# Substitutions in a minibinder against shikimate kinase

The target is shikimate kinase from Chitinophagaceae.

Target sequence: MKIFLIGFMGSGKSYWARHLSESLDLPLLDMDEEIEKKTGLNITEIFSKKGEMYFRTLEHELLKGFIRRDPLLLSCGGGLPCFNDNMSLMNEHGLTIWLDPPVEIMVERLKRKKYKRPLLKDLDDEQLTEYVTKKLSERTAFYSQAQLIINPLDYSVESLTQKILSCKEPT

Starting binder sequence: SLGLTPDEARVFSAELDRELSPYIKALAKSQDGEDADNSPAANREPKRMYAEYRRVAALRARVRENM

Here is the predicted structure of the unmutated complex.
């Protein structure tokens, strides 16, 4: 079984990746962590020192390697689905799951963490909401290609695990 | 239609925002980060809180149509 978790920042990907990895007995990789390991730089340093084109190329190359692994749960960076036809690649090799909670829940989560994100730290609450809404609308054309679209607030770890397992049952 | 004037809708929307705030804050803490409680009780409480959030948020959306 191979699973790709996608979603915007504040969607709860880290929580769900960890708990679904445990409940489904899948090896867990985080794409952004793997990029940091490979370069020796954090994500912010990569963008500032190497640029976005370099980051997206490396992200795509690593994805091409990871899709050959089975079993796997891959937690994807928020921008990954939007570049290099990565959604098609993931959809061909496993189950894509978009974690899509309400925007104001994601905004509230980001308020608590915005000081860790240089692009967000100076935004007030209204500006943060506008930023999230705009960025999410730009990405929705890619995220909506996911095979499974989930509001995770409707689920427990157990009930989402069962929903995922039902997608693999033969007809 | 709720039969509200635009001024009444603004006041009511603000009241609904205040009612939603504790639900939004509590739901934002659930299912987020490594320290989230995963016990059956903790999982039942977010589902109940989300049901209340949806109900009040739906009413707020209808009220805002009159603004």
């Amino acid at each position: 079984m191979k699973i790709f978790l996608i979603g915007f920042m504040g969607s709860g990907k880290s929580y769900w990746a960890r708990h679904l990895s445990e409940s489904l007995d899948l090896p867990l990789l985080d794409m952004d962590e793997e990029i940091e390991k490979k370069t020796g730089l954090n994500i912010t340093e990569i963008f500032s020192k190497k640029g976005e084109m370099y980051f997206r190329t490396l992200e795509h190359e690593l994805l091409k390697g990871f899709i050959r692994r089975d079993p796997l749960l891959l937690s994807c960076g928020g921008g990954l689905p939007c570049f290099n036809d990565n959604m098609s690649l993931m959809n061909e090799h496993g189950l894509t799951i978009w974690l899509d909670p309400p925007v104001e829940i994601m905004v509230e989560r980001l308020k608590r963490k915005k000081y860790k994100r240089p692009l967000l730290k100076d935004l007030d609450d209204e500006q943060l909401t506008e930023y999230v809404t705009k960025k999410l609308s730009e990405r929705t054309a890619f995220y909506s290609q996911a095979q499974l679209i989930i509001n995770p607030l409707d689920y427990s770890v157990e009930s989402l695990t069962q929903k995922i397992l039902s997608c693999k049952e033969p007809t | 239609s709720l039969g509200l004037t635009p001024d009444e809708a603004r006041v009511f929307s603000a009241e609904l925002d205040r009612e939603l705030s504790p639900y939004i804050k509590a739901l934002a803490k659930s299912q987020d980060g490594e320290d989230a409680d995963n016990s059956p009780a903790a999982n039942r409480e977010p589902k109940r809180m989300y049901a209340e959030y949806r109900r009040v948020a739906a009413l707020r959306a209808r009220v805002r149509e009159n603004m």

All structures and binding outcomes here are predictions from a modeled interface, not measurements.

## Trial 1: A28Y and Y53K

Judged against the starting design, A28Y with Y53K confers greatly diminished predicted binding. Ala28, in the binder's first helix, lies against target Glu108 and hydrogen-bonds through its backbone to target Arg109 and Arg112. Tyr53, in the second helix, rests on target Pro102 and hydrogen-bonds to target Glu104. The variant cannot be placed reliably. Crowding at position 28 and loss of the ring at 53 are both plausible causes.

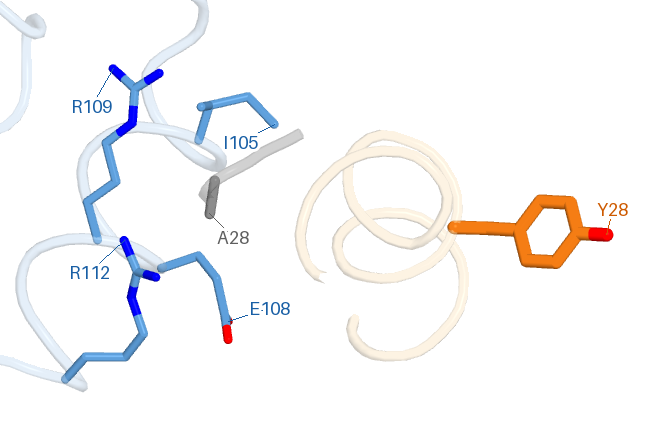
A28Y laid onto the earlier pose near target Glu108, Arg109 and Arg112, with the old side chain gray, the new one orange and target residues blue. Throughout, dashed lines are the polar contacts of just the one model drawn; the text follows the consensus of the predictions, so the two can differ.

## Trial 2: K29W, Q31F and Y53V

The variant with K29W, Q31F and Y53V shows a large loss in predicted affinity. Gln31, in the binder's loop, sits against target Tyr15, Trp16 and Leu153 and hydrogen-bonds to the target backbone at Pro152 and Tyr155. Phenylalanine cannot form those bonds, nor can valine replace the one from binder Tyr53. Binder Lys29 only grazes target Arg112. No dependable pose emerges, so the individual effects are unresolved.

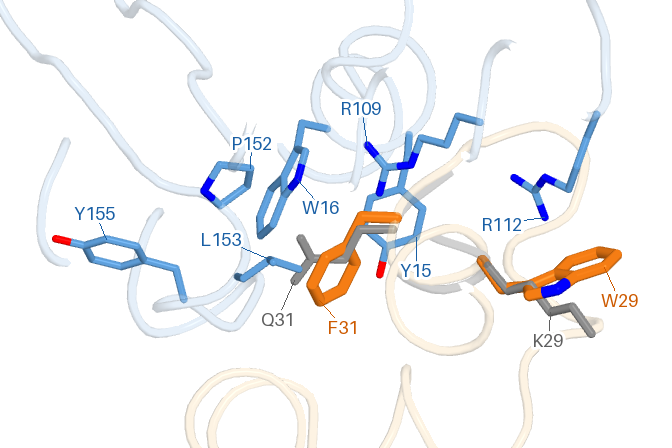
Q31F and K29W with target Tyr15, Trp16, Arg112, Pro152 and Tyr155.

## Trial 3: A28Y, K29W and Y50Q

Under A28Y, K29W and Y50Q, predicted binding is far worse. The binder gains bulky rings in its first helix and gives up Tyr50, which hydrogen-bonds to target Asn151 and leans on target Leu153 and Asp154. The bound arrangement is uncertain. A28Y recurs from trial 1, making it a suspect, though it is not tested alone.

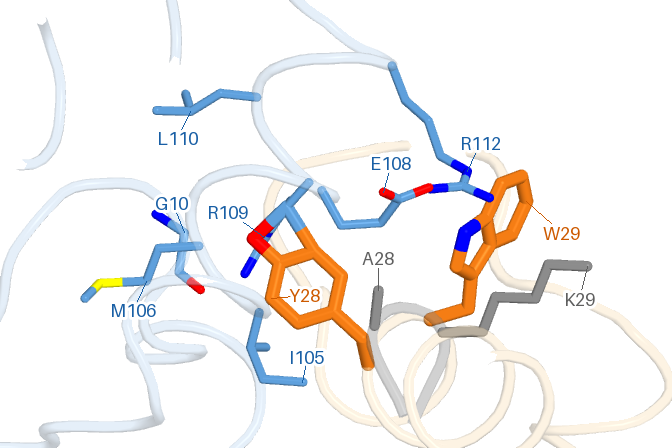
A28Y and K29W with target Ile105, Glu108, Arg109 and Arg112.

## Trial 4: S30E and K47R

Compared with the starting design, S30E with K47R improves predicted binding. Binder Glu30 keeps the backbone hydrogen bond that serine makes to target Arg109. Binder Lys47 brushes target Ser156, whereas its replacement has no lasting contact. Elsewhere, binder Tyr50 gains a hydrogen bond to target Asp154, and binder Asn38 loses contact with target His19. These shifts do not clearly explain the gain. Both substitutions are carried forward.

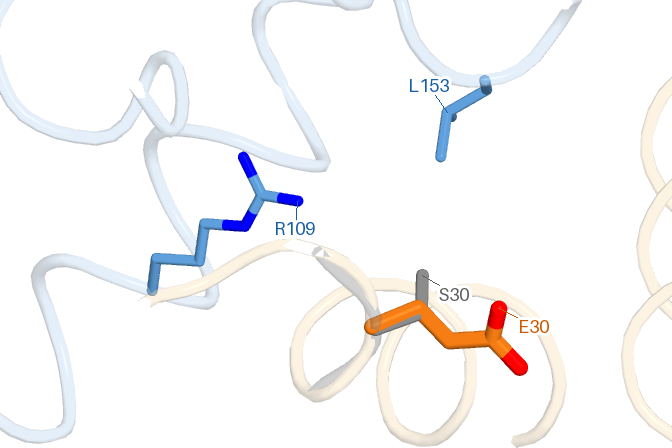
S30E with target Arg109 and Leu153.

## Trial 5: P46R

Variant P46R shows a gain in predicted affinity over the best design so far. Pro46, in the binder's second helix, has no stable contact with the target. Arginine reaches target Leu153, lies against it and hydrogen-bonds to the target backbone at Leu153 and Tyr155. Its long side chain ends in donors well suited to backbone carbonyls. This apparently outweighs the loss of binder Tyr50's contacts with target Asp154 and binder Tyr53's packing against target Glu104. P46R is kept.

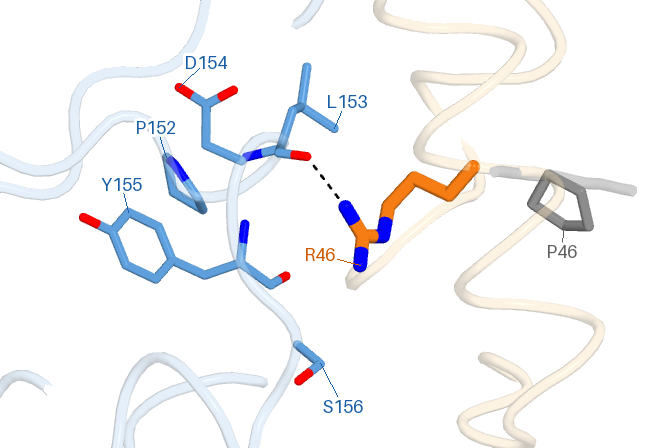
P46R with the target segment from Pro152 to Ser156.

## Trial 6: I24V

Under I24V, predicted binding is essentially unaffected. Ile24, in the binder's first helix, nestles against target Glu104, Ile105 and Glu108. Valine touches the same residues, and binder Tyr53 regains its packing against target Glu104. Isoleucine's extra carbon seems dispensable, but with no gain, Ile24 stays.

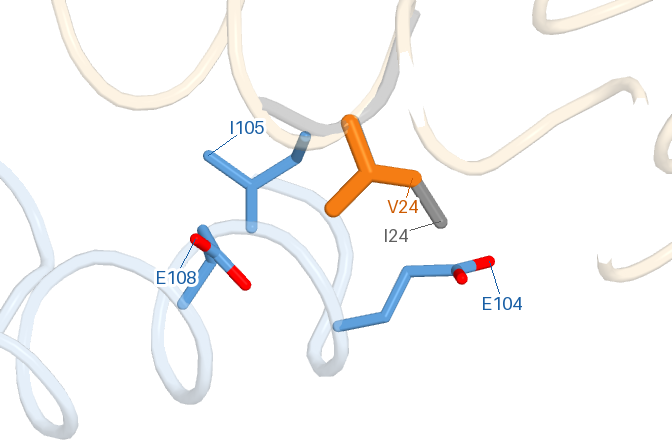
I24V with target Glu104, Ile105 and Glu108.

## Trial 7: K25I and K29R

Against the best design so far, K25I with K29R confers no appreciable change in predicted binding. Binder position 25 only skims target Glu108 as either lysine or isoleucine. At binder position 29, arginine loses lysine's packing against target Arg112 but still holds a positive charge near it, so any repulsion probably persists. Neither substitution is kept.

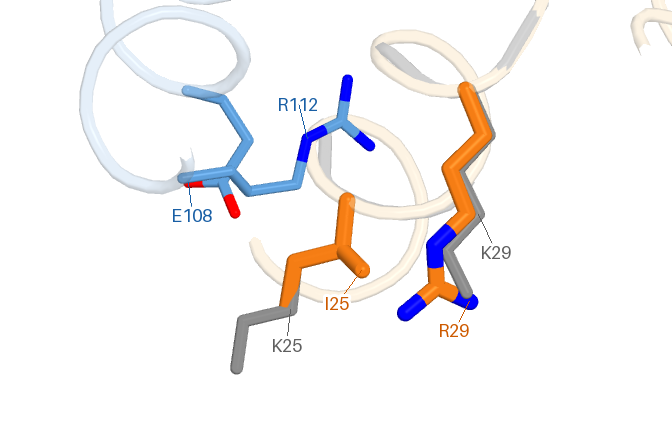
K29R and K25I with target Glu108 and Arg112.

## Trial 8: I24R, N38W and R46K

The variant with I24R, N38W and R46K shows a large loss in predicted affinity. I24R puts a charge where the binder meets target Ile105, and N38W removes the amide that hydrogen-bonds to target Tyr15. R46K keeps the charge but loses the guanidinium group suited to bridging the target backbone. Any of these could matter, and the model offers no trustworthy pose to distinguish them.

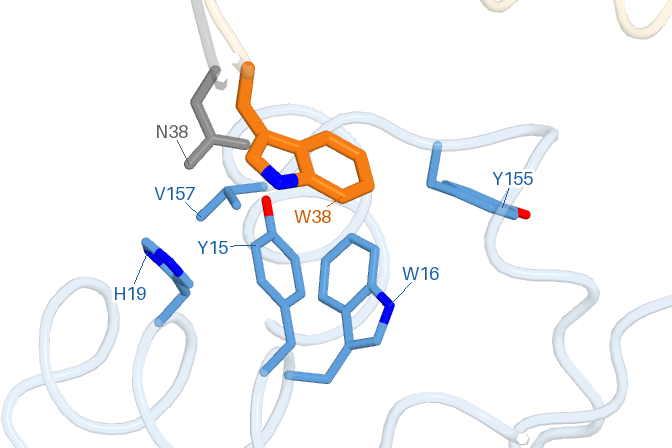
N38W laid onto the earlier pose near target Tyr15, Trp16, His19 and Val157.

## Trial 9: K25E, D32E and G33K

Under K25E, D32E and G33K, predicted binding is about the same. Binder Glu32 preserves aspartate's packing against target Arg109 and its salt bridge to target Lys113. Binder Lys33 hardly reaches target Tyr15. Binder Glu25 brings a like charge near target Glu108, while binder Glu34 gains contacts with target Arg18 and His19. These effects may be small or may cancel, and none of the substitutions is retained.

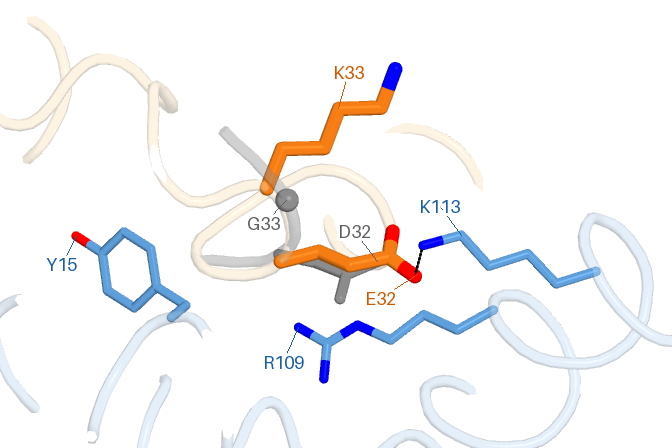
D32E and G33K with target Tyr15, Arg109 and Lys113.

## Trial 10: Y53W

Judged against the best design so far, Y53W confers diminished predicted binding. Tryptophan spreads over target Pro102, Glu104, Ile105 and Leu153, but lacks tyrosine's hydrogen bond to that glutamate. Binder Ile24 and Leu27 also lose their packing against target Ile105. The larger ring appears to gain its contacts at the expense of its neighbors and of a useful polar bond.

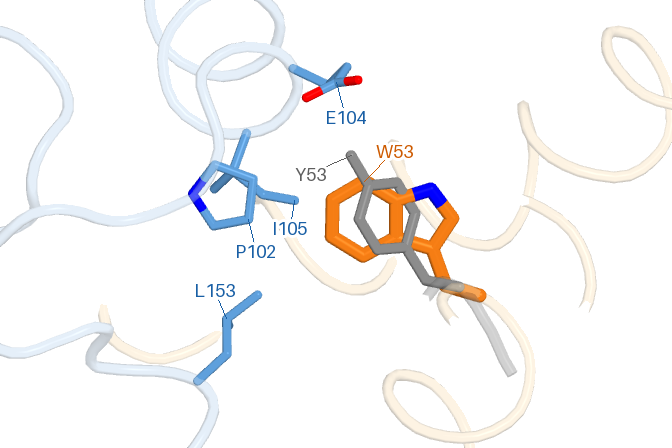
Y53W with target Pro102, Glu104, Ile105 and Leu153.

## Trial 11: A28Q and G33H

The variant with A28Q and G33H shows a steep drop in predicted affinity. Its placement on the target is unreliable. Binder Gly33 has only marginal contact with target Tyr15 and Arg18, and the position accepts lysine in trial 9. Suspicion therefore falls more on binder Ala28, whose small size may let its backbone approach target Arg109, although histidine could also contribute.

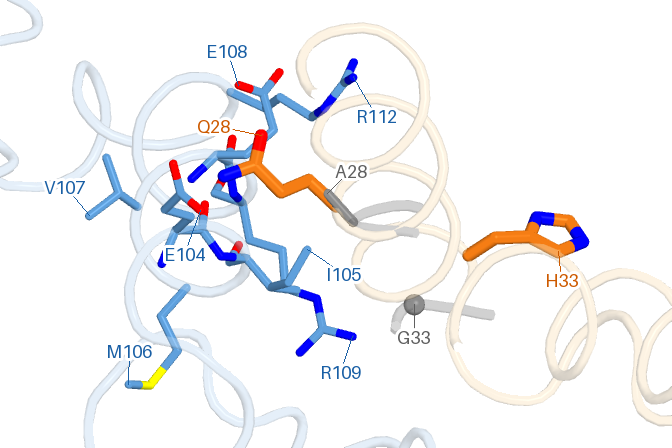
A28Q and G33H laid onto the earlier pose, with target Ile105, Glu108, Arg109 and Arg112.

## Trial 12: E30D, Q31I and Y53L

Under E30D, Q31I and Y53L, predicted binding is far worse. E30D is a conservative change at a binder position that bonds through its backbone. The other substitutions remove side-chain hydrogen bonds, from binder Gln31 to target Pro152 and Tyr155 and from binder Tyr53 to target Glu104. Those losses are the likelier causes, but the variant yields no credible complex to check.

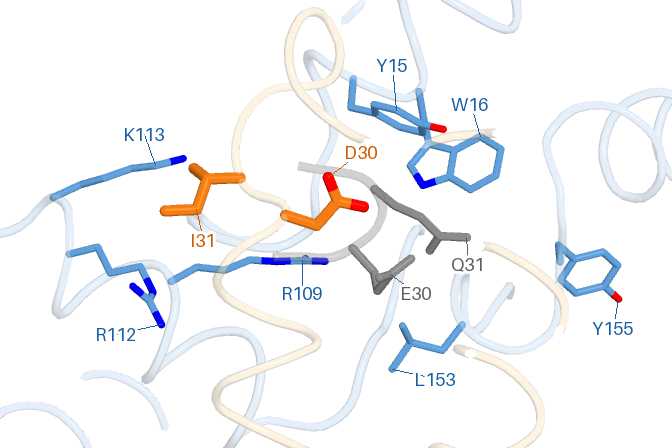
Q31I and E30D laid onto the earlier pose near target Tyr15, Trp16, Arg109 and Tyr155.

## Trial 13: E30T and Q31D

Relative to the best design so far, E30T with Q31D greatly weakens predicted binding. Binder Thr30 retains the backbone bond to target Arg109. Binder Asp31 still lies against target Tyr15 and Trp16, and adds a hydrogen bond to that tryptophan and a salt bridge to target Arg109. Binder Asn38 and Arg54 also gain contacts, with target His19 and Asp154 respectively.

What disappears is glutamine's bonding to the target backbone at Pro152 and Tyr155. Aspartate is shorter and has no amide to donate hydrogen bonds, and the new contacts seem unable to compensate.

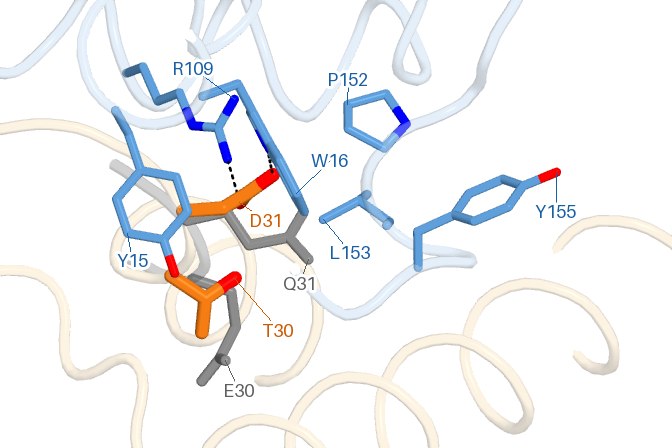
Q31D and E30T with target Tyr15, Trp16, Arg109, Pro152 and Tyr155.

## Trial 14: E34D, N43S and Y50D

The variant with E34D, N43S and Y50D shows a large loss in predicted affinity. Binder Asp50 still touches target Leu153, but loses tyrosine's hydrogen bond to target Asn151 and sets a negative charge beside target Asp154. Binder Arg46 stops packing against target Leu153, and N43S removes a faint contact with target Ser156. New salt bridges, from binder Asp34 to target Arg18 and binder Arg54 to target Asp154, do not rescue the design. Y50D is the most plausible cause, though it is not isolated.

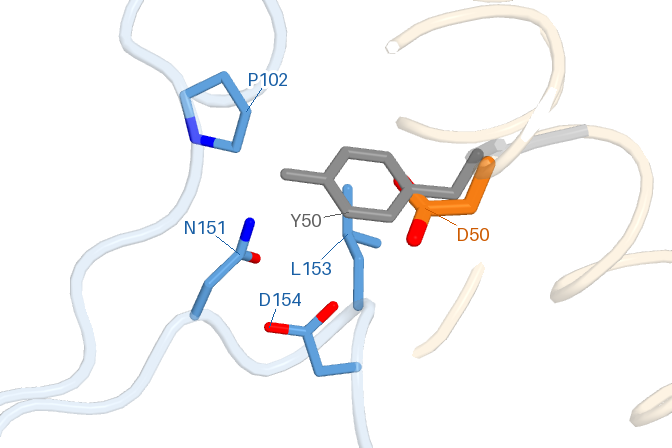
Y50D with target Pro102, Asn151, Leu153 and Asp154.

## Trial 15: I24V, R47N and R60A

Under I24V, R47N and R60A, predicted binding is worse. R60A removes the binder's salt bridge to target Glu104, while binder position 47 has no persistent contact before or after. Binder Val24 here loses target Ile105, and binder Arg46 loses its packing against target Leu153. Since I24V alone is neutral, the missing salt bridge is the leading explanation.

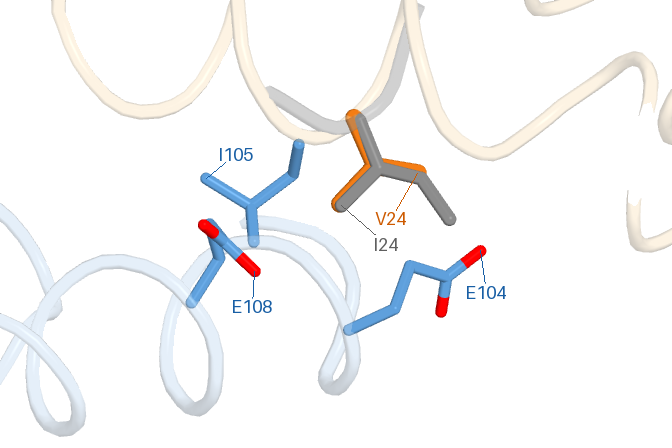
I24V with target Glu104, Ile105 and Glu108.

## Trial 16: R60Q

Judged against the best design so far, R60Q confers diminished predicted binding. Arg60, in the binder's second helix, pairs with target Glu104, whereas the shorter, uncharged glutamine finds no regular partner. No other contact changes, which supports the inference that this salt bridge contributes.

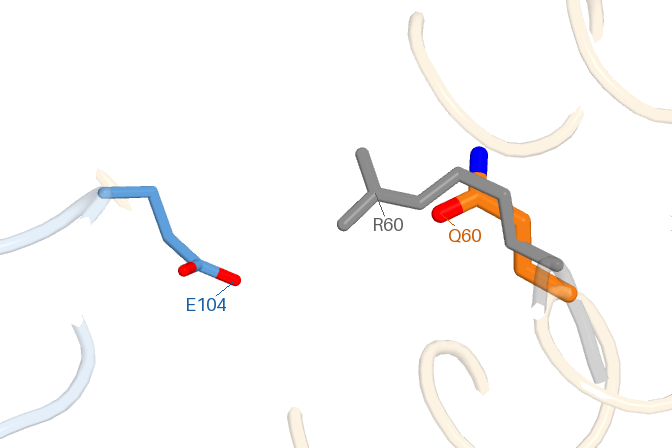
R60Q with target Glu104.

## Trial 17: E30S, D37N and N38D

The variant with E30S, D37N and N38D shows a gain in predicted affinity. E30S restores the binder's original serine and keeps the backbone bond to target Arg109. Binder Asn37 lightly touches target Tyr15, where aspartate has no sustained contact. Binder Asp38 trades asparagine's hydrogen bond to target Tyr15 for packing against target Val157 and a bond to its backbone. A carboxylate is a good acceptor for a backbone NH, so this attachment may explain the gain, although the substitutions are not separated. All three are kept.

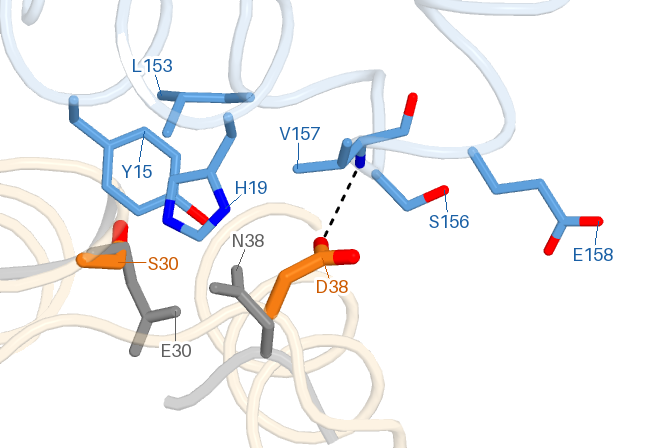
N38D and E30S with target Tyr15, His19, Ser156 and Val157.

## The final design: D37N, N38D, P46R and K47R

The design from trial 17 is the best overall, with predicted binding far better than that of the starting design.

Final binder sequence: SLGLTPDEARVFSAELDRELSPYIKALAKSQDGEDANDSPAANRERRRMYAEYRRVAALRARVRENM

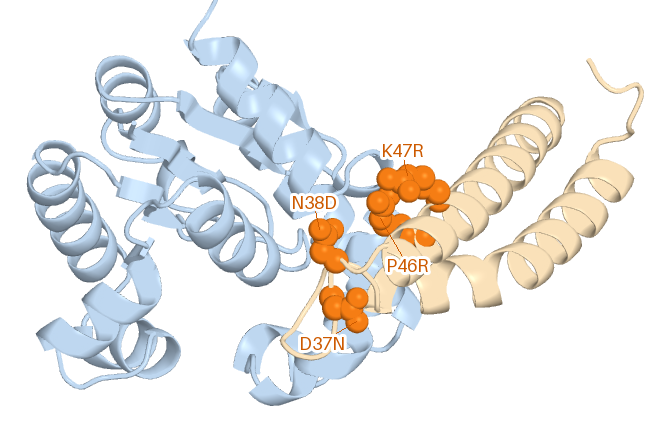
The final complex, with the target pale blue, the binder pale orange and side chains that differ from the start as orange spheres.

## What this target wants from a binder

The predictions favor side chains that hydrogen-bond to the target backbone from Pro152 to Val157. On the binder, these are glutamine at 31, arginine at 46 and, less certainly, aspartate at 38. Arg46 has the clearest support because its gain comes from a single substitution.

Along the target helix bearing Glu104 to Lys113, they favor a binder with isoleucine or valine at 24, a small alanine at 28 and an acidic residue at 32. Target Glu104 is best met by binder Tyr53 and Arg60, and replacing either alone lowers predicted binding. Binder Tyr50 supplies a ring for target Leu153 and a hydrogen bond for target Asn151. Binder positions 25, 29, 30 and 33 tolerate at least some variation.

The predictions disfavor tryptophan at binder position 53 and loss of the positive charge at 60. Combined substitutions also argue against larger residues at 28, hydrophobic or acidic residues at 31, and a negative charge at 50. Extra packing or new salt bridges do not reliably raise predicted affinity when the hydrogen bonds of binder Gln31, Tyr50 or Tyr53 are lost in exchange.